# Replacements in a minibinder against molybdopterin-guanine dinucleotide biosynthesis adapter protein

Target, bacterial molybdopterin-guanine dinucleotide biosynthesis adapter protein: MAQTVRVISVVGKKDAGKTTLVVALAREFVKRGRRVSTIKHGSHPARIDTPGTDTYRHYQEGLASQVLMEFPGGRVFFERTDKSLGPLDLVRRFIAADIVLIEGFTKEPLPKIEVHRRAKHADPLYQPGAEGSERWIAILTDDPELDLPIPVFRFDDTHWLVSLANLAWEKAVEIAP

Starting binder: MYIESVLKKIRKLFDKDGRPSDVPFSLKTEEAFEKIYNALLEFYHSLDDSDDDDFFDALVDLQIAFSDFIEE

Here is the predicted structure of the unmutated complex.
Amino acid sequence: MAQTVRVISVVGKKDAGKTTLVVALAREFVKRGRRVSTIKHGSHPARIDTPGTDTYRHYQEGLASQVLMEFPGGRVFFERTDKSLGPLDLVRRFIAADIVLIEGFTKEPLPKIEVHRRAKHADPLYQPGAEGSERWIAILTDDPELDLPIPVFRFDDTHWLVSLANLAWEKAVEIAP
Amino acid sequence: MYIESVLKKIRKLFDKDGRPSDVPFSLKTEEAFEKIYNALLEFYHSLDDSDDDDFFDALVDLQIAFSDFIEE
Repeated sequence: MAQTVRVISVVGKKDAGKTTLVVALAREFVKRGRRVSTIKHGSHPARIDTPGTDTYRHYQEGLASQVLMEFPGGRVFFERTDKSLGPLDLVRRFIAADIVLIEGFTKEPLPKIEVHRRAKHADPLYQPGAEGSERWIAILTDDPELDLPIPVFRFDDTHWLVSLANLAWEKAVEIAP
Repeated sequence: MYIESVLKKIRKLFDKDGRPSDVPFSLKTEEAFEKIYNALLEFYHSLDDSDDDDFFDALVDLQIAFSDFIEE
């Protein structure tokens, strides 16, 4: 019987702490014995590899469309493409996991956990009643005054990570591989 | 160990920003761990919009370590 993959996204305004929360949730799910994968949406061309390495030269100097390096404990894959894929297509094509945490892709119709920090932005992305707002599952915020019609998690709950991970697991969309 | 690395980072942050002198940084009990977390949280809430990314990250890291500690 084919197992489903759970998918949920982490969203937030610039510098709100998206990556930090993705890492925390990933570690919590790994602790629970789950295989975790992540996907990050970048809005700009990225340079990940180190200049001067063999794979950098294959990719940047040789213009290879695909570069694969196998090494003890892992592998890396770089792909040059002119076709953008949506998050679920990325999951179906590349991912074998129990749960996928997506950083970004805010406008995609995925269940979302938002991270919000009042020192960075007064208002979160979430707007009650706006189109797509039904996809917000929860918000993690340091603002004691933020009162919203969705679950609000704050740091004074010493179990907030466990509770948020439970909700993420429950509300994640399940897709067939 | 992960928890030891987290506590070392937190100690450095408190030393930099004038941490309360009575906060324990020797983890022996769940009570001591909760005192560290609550002290960090209280200090974090007292910050303005200065360089609080390190404290935000520390709160999250400590929550991870705290979750492991109390569930073991």

None of these binders has been made or assayed; all structures and binding effects are predictions.

## L41M and Q63R

Modeling suggests that L41M with Q63R loosens binding relative to the starting binder. Helix 2 receives a more flexible hydrophobic side chain and helix 3 a positive charge. Neither binder docks reliably, so contacts cannot explain the difference. The starting binder remains the running best.

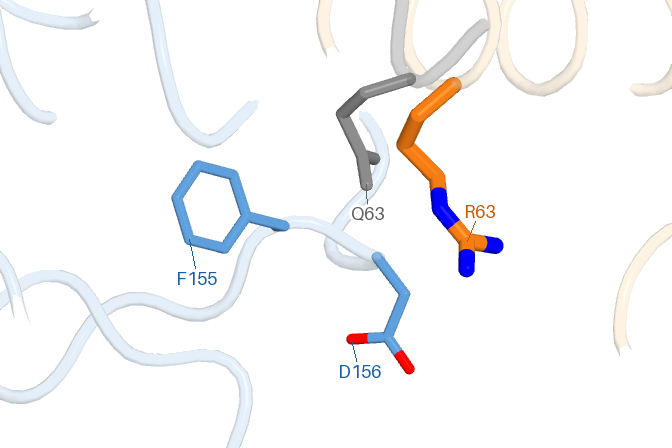
Q63R near target F155 and D156, with the old binder overlaid on the new pose (old side chain gray, new orange, target residues blue). Only one of the repeated predictions is pictured each time, with dashes for its possible hydrogen bonds; only those that persist from model to model count as bonds in the text.

## L47A and I64V

With L47A and I64V, predicted affinity increases over the running best. The binder now adopts a defined pose, with V64 in helix 3 resting against target A24, R27 and L161, while A47, in a loop, makes no lasting contact. The smaller valine may fit this patch more easily, although the two replacements are not separated here. Both are carried forward.

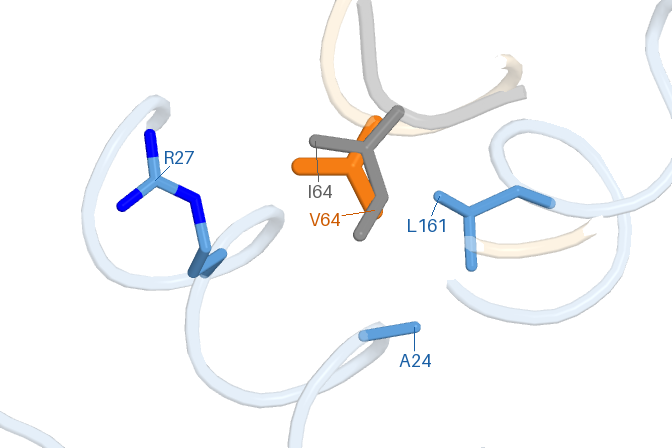
I64V with target A24, R27 and L161.

## E30Q and S67H

The E30Q and S67H mutant is predicted to bind far more loosely than the running best. Binder E30, in helix 2, had hydrogen-bonded to target H159, and S67, in helix 3, to target E28 and K31. The mutant has no reliable pose. Losing the carboxylate or crowding the serine's site with a ring could be responsible, and neither replacement is kept.

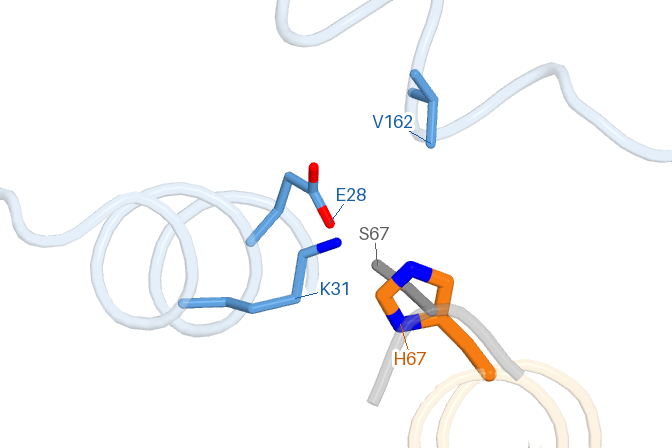
S67H overlaid on the earlier pose, with target E28, K31 and V162.

## E30F, Y37F and E71Y

What E30F, Y37F and E71Y do to predicted binding is reduce it sharply. Phenylalanine can reproduce neither E30's hydrogen bond to target H159 nor those from Y37, in helix 2, to target W160 and the F155 backbone. Tyrosine at the end of helix 3 forfeits E71's salt bridge with target K31. These combined losses may explain why docking becomes uncertain, and the mutant is dropped.

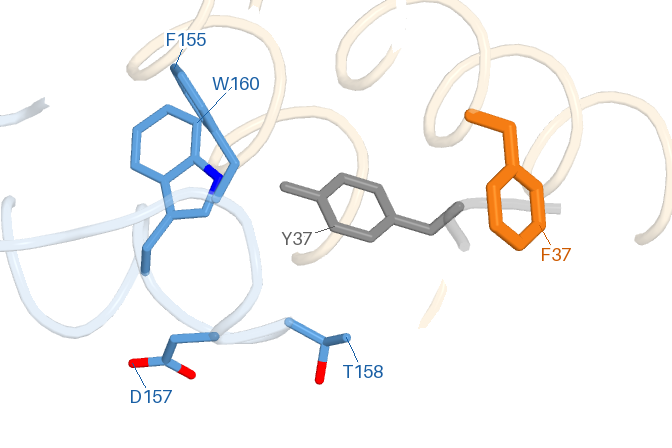
Y37F overlaid on the earlier pose, with target F155, D157, T158 and W160.

## D52Q

D52Q, early in helix 3, favors binding in the model. The aspartate formed a salt bridge with target R117; glutamine hydrogen-bonds to it through both side chain and backbone. Elsewhere, binder Q63 gains a hydrogen bond to the target D157 backbone, and S67 stops packing against target K31. A longer, neutral side chain may relieve repulsion in this very acidic stretch of the binder while still engaging the arginine. D52Q joins the running best.

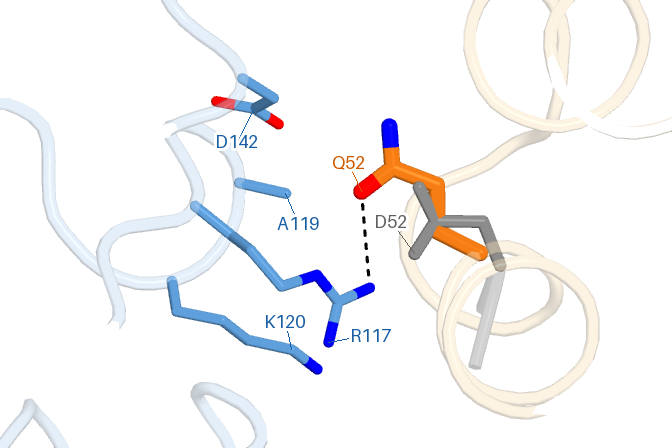
D52Q with target R117, A119, K120 and D142.

## S67A

For S67A, the prediction is essentially no change in binding. Serine's hydrogen bonds to target E28 and K31 give way to a backbone hydrogen bond from alanine to K31. The hydroxyl therefore appears dispensable, perhaps because alanine's preference for helices offsets its loss. The running best retains serine.

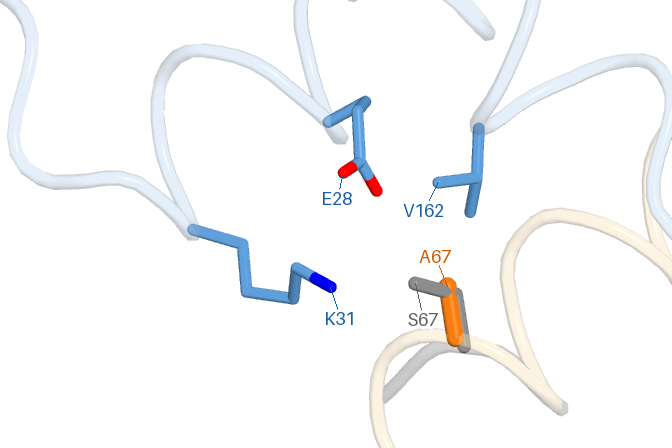
S67A with target E28, K31 and V162.

## Y2Q, Y44Q and Q52E

Modeling suggests that Y2Q, Y44Q and Q52E together greatly loosen binding. Binder Y2, in helix 1, had lain against target R27. Y44, in helix 2, had hydrogen-bonded to target R117 and D142 while contacting D142 and F155. The mutant loses both rings, restores a negative charge at position 52 and finds no dependable pose. The cost cannot be apportioned, and all three are discarded.

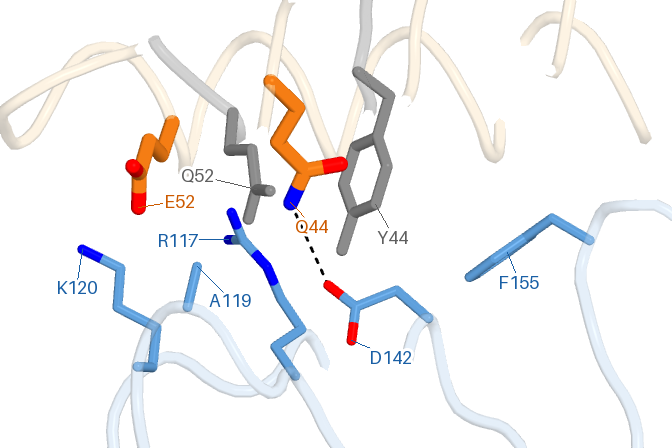
Y44Q and Q52E with target R117, A119, K120, D142 and F155.

## E30L and V64I

With E30L and V64I, computed affinity falls well below that of the running best. Binder E30 only grazed target H159, and leucine makes no persistent contact. I64 still meets target A24 and L161 but loses R27, possibly because its extra carbon alters how helix 3 sits. Binder F66 gains contact with target T158 as F33 loses it. The pair is not kept.

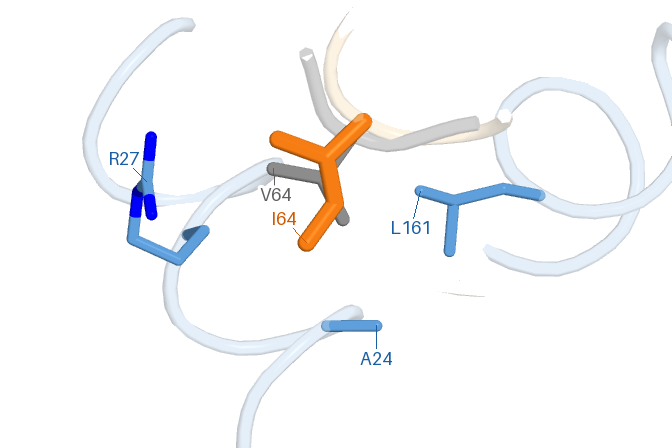
V64I with target A24, R27 and L161.

## Y2F, E30Y and Y44M

The Y2F, E30Y and Y44M mutant is expected to bind much more weakly than the running best. It has no trustworthy pose. Methionine cannot supply Y44's hydrogen bonds to target R117 and D142, a plausible cost, but the hydroxyl removed at binder position 2 and the ring added at 30 may also matter. The running best is unchanged.

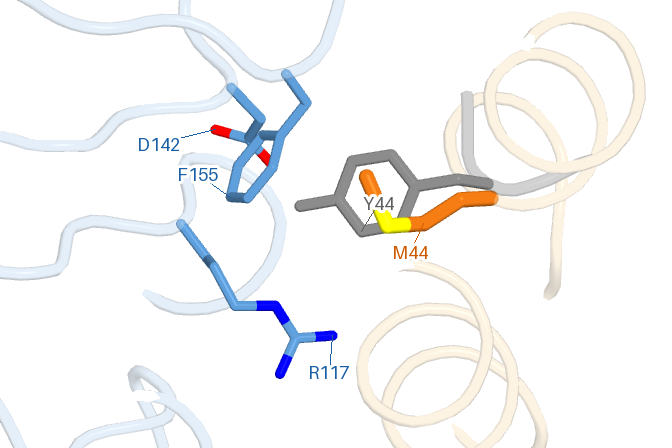
Y44M with target R117, D142 and F155.

## E30L

The predicted effect of E30L alone is to reduce binding. The faint contact with target H159 disappears, and binder F33 again loses target T158, suggesting that glutamate helps seat this end of helix 2. The decline is smaller than when V64I accompanied it, which implies that isoleucine adds a cost of its own. E30 stays.

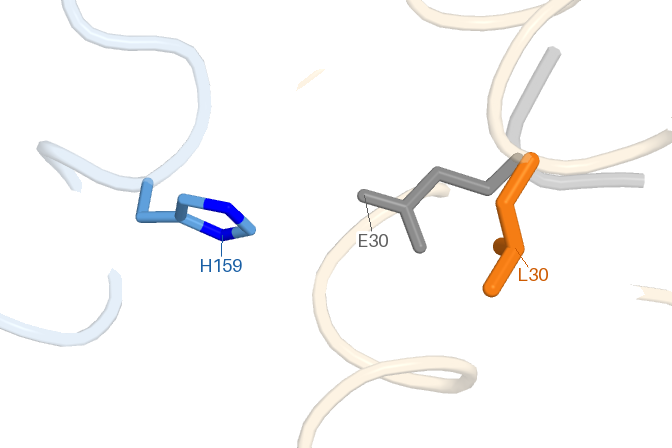
E30L with target H159.

## D49M and Q63Y

D49M and Q63Y, both in helix 3, strongly disfavor binding in the model. M49 rests on target A119, which the aspartate merely brushed along with K120. Q63 had hydrogen-bonded to the target backbone at D157, T158 and L161; tyrosine bonds to it at T158 and H159 and packs more broadly along that loop. However, binder Y44 loses target F155, V64 loses target L161, and S67 loses its bond to target E28. The added bulk may displace the rest of the interface. Both replacements are dropped.

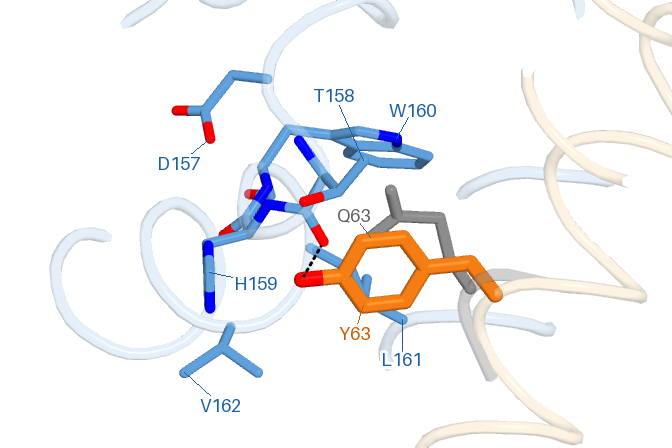
Q63Y with target D157, T158, H159, W160, L161 and V162.

## L59A, S67A and E71S

For L59A, S67A and E71S, the prediction is better binding. In helix 3, A59 sits against target F155, which leucine hardly reached. A67 makes its backbone hydrogen bond to target K31, and S71 contacts that lysine without the former salt bridge. Binder E30 and F33 close on target H159, although Y37 stops packing against target F155 and Q63 loses its bond to target D157.

Smaller side chains may let the helices settle closer. Since S67A alone was neutral, the gain probably involves the other replacements or the combination. All three are carried forward.

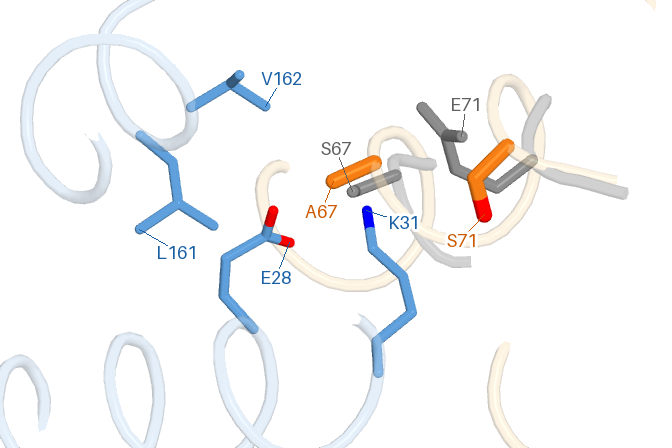
S67A and E71S with target E28, K31, L161 and V162.

## V64I and F66I

Modeling suggests that V64I with F66I loosens binding. I64 retains valine's contacts with target A24, R27 and L161, while neighboring I66 loses phenylalanine's marginal contact with target H159. Binder V60 and Q63 even gain contacts with target F155 and D157, respectively. The contacts thus explain little, though the result agrees with the earlier preference for valine. Neither replacement is kept.

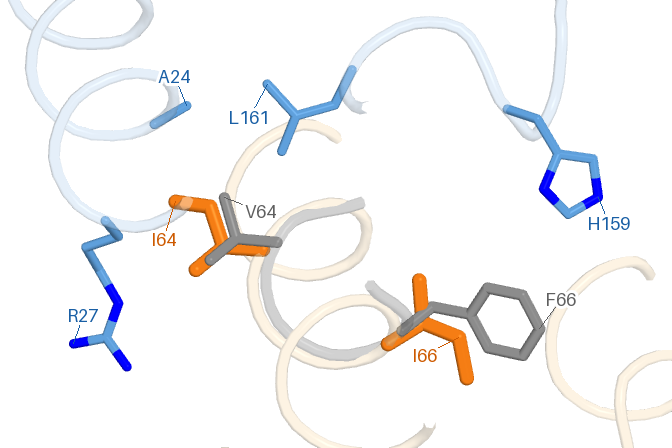
V64I and F66I with target A24, R27, H159 and L161.

## T29I and H45N

With T29I and H45N, predicted affinity decreases markedly. Binder loop position 29 has no stable target contact in either form. H45, in helix 2, had packed against and hydrogen-bonded to target D156, whereas asparagine only skims target R118. Despite new contacts, including a salt bridge from binder E4 to target R27, Y2 loses that arginine and E30 and F33 stop packing against target H159. Losing the histidine is a plausible but unisolated cause, and the mutant is discarded.

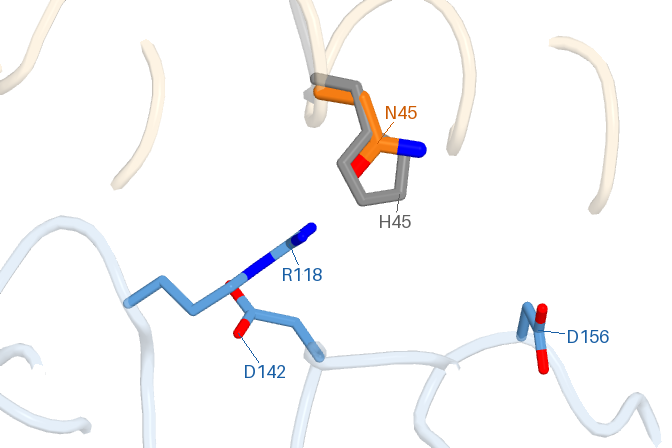
H45N with target R118, D142 and D156.

## H45K and F56L

The H45K and F56L mutant is predicted to bind far less tightly than the running best. Despite its complementary charge, K45 scarcely reaches target D156. In helix 3, F56 had spanned target G17, T20, R117 and F155; leucine keeps only the last two, presumably lacking the ring's breadth. Binder F33 and E34 also lose target H159, and Y44 loses target F155. The running best stands.

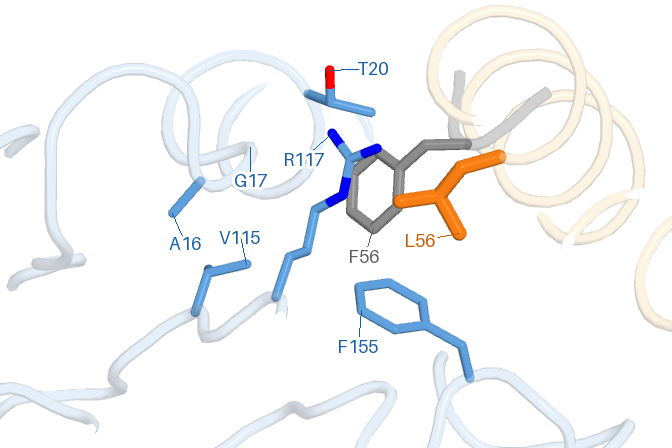
F56L with target A16, G17, T20, V115, R117 and F155.

## L27Q

What L27Q does to modeled binding is reduce it substantially. Neither side chain in this binder loop holds a contact with the target, so there is no direct explanation. Binder Y2 loses target R27 and E34 loses target H159, while V60 gains target F155. Leucine may support the binder's own fold, and it is retained.

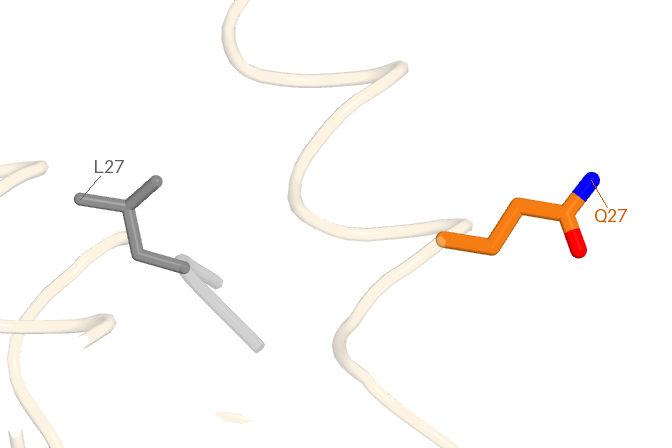
L27Q with the old binder overlaid on the new pose and no target residue close enough to draw.

## Final design and target preferences

The best design overall carries L47A, D52Q, L59A, I64V, S67A and E71S. It has a confidently modeled interface and is predicted to bind far better than the starting binder.

Final binder: MYIESVLKKIRKLFDKDGRPSDVPFSLKTEEAFEKIYNALLEFYHSADDSDQDDFFDAAVDLQVAFADFISE

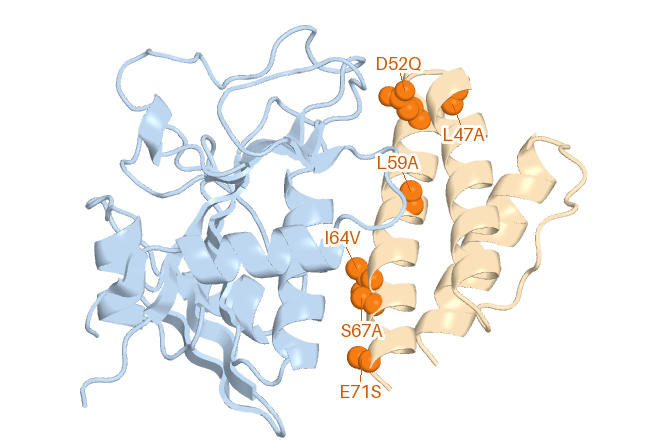
The final complex, with the target pale blue, the binder pale orange and side chains that differ from the start as orange spheres.

The predictions favor a binder whose helices 2 and 3 enclose the target segment from F155 to L161. Helix 2 offers side chains that both pack and hydrogen-bond: E30 to target H159, Y37 to target W160 and the F155 backbone, Y44 to target R117 and D142, and H45 to target D156. Binder F33, E34 and L41 add packing.

On helix 3, the favored arrangement has neutral Q52 beside target R117, a broad aromatic ring at 56, and Q63 bonding to the target backbone. Small residues follow the target surface: A59 at F155, V60 at T20 and W160, V64 at A24, R27 and L161, and A67 and S71 at K31. Binder D53 pairs with target R117 and K120, and D68 with target R27, although these aspartates were never varied.

The predictions argue against leucine at binder position 30, isoleucine at 64 and glutamine at 27, even though the last lies outside the interface. They also disfavor added bulk at 63 or 67 and replacement of Y37, Y44, H45 or F56, with less certainty because those changes appear only in combinations.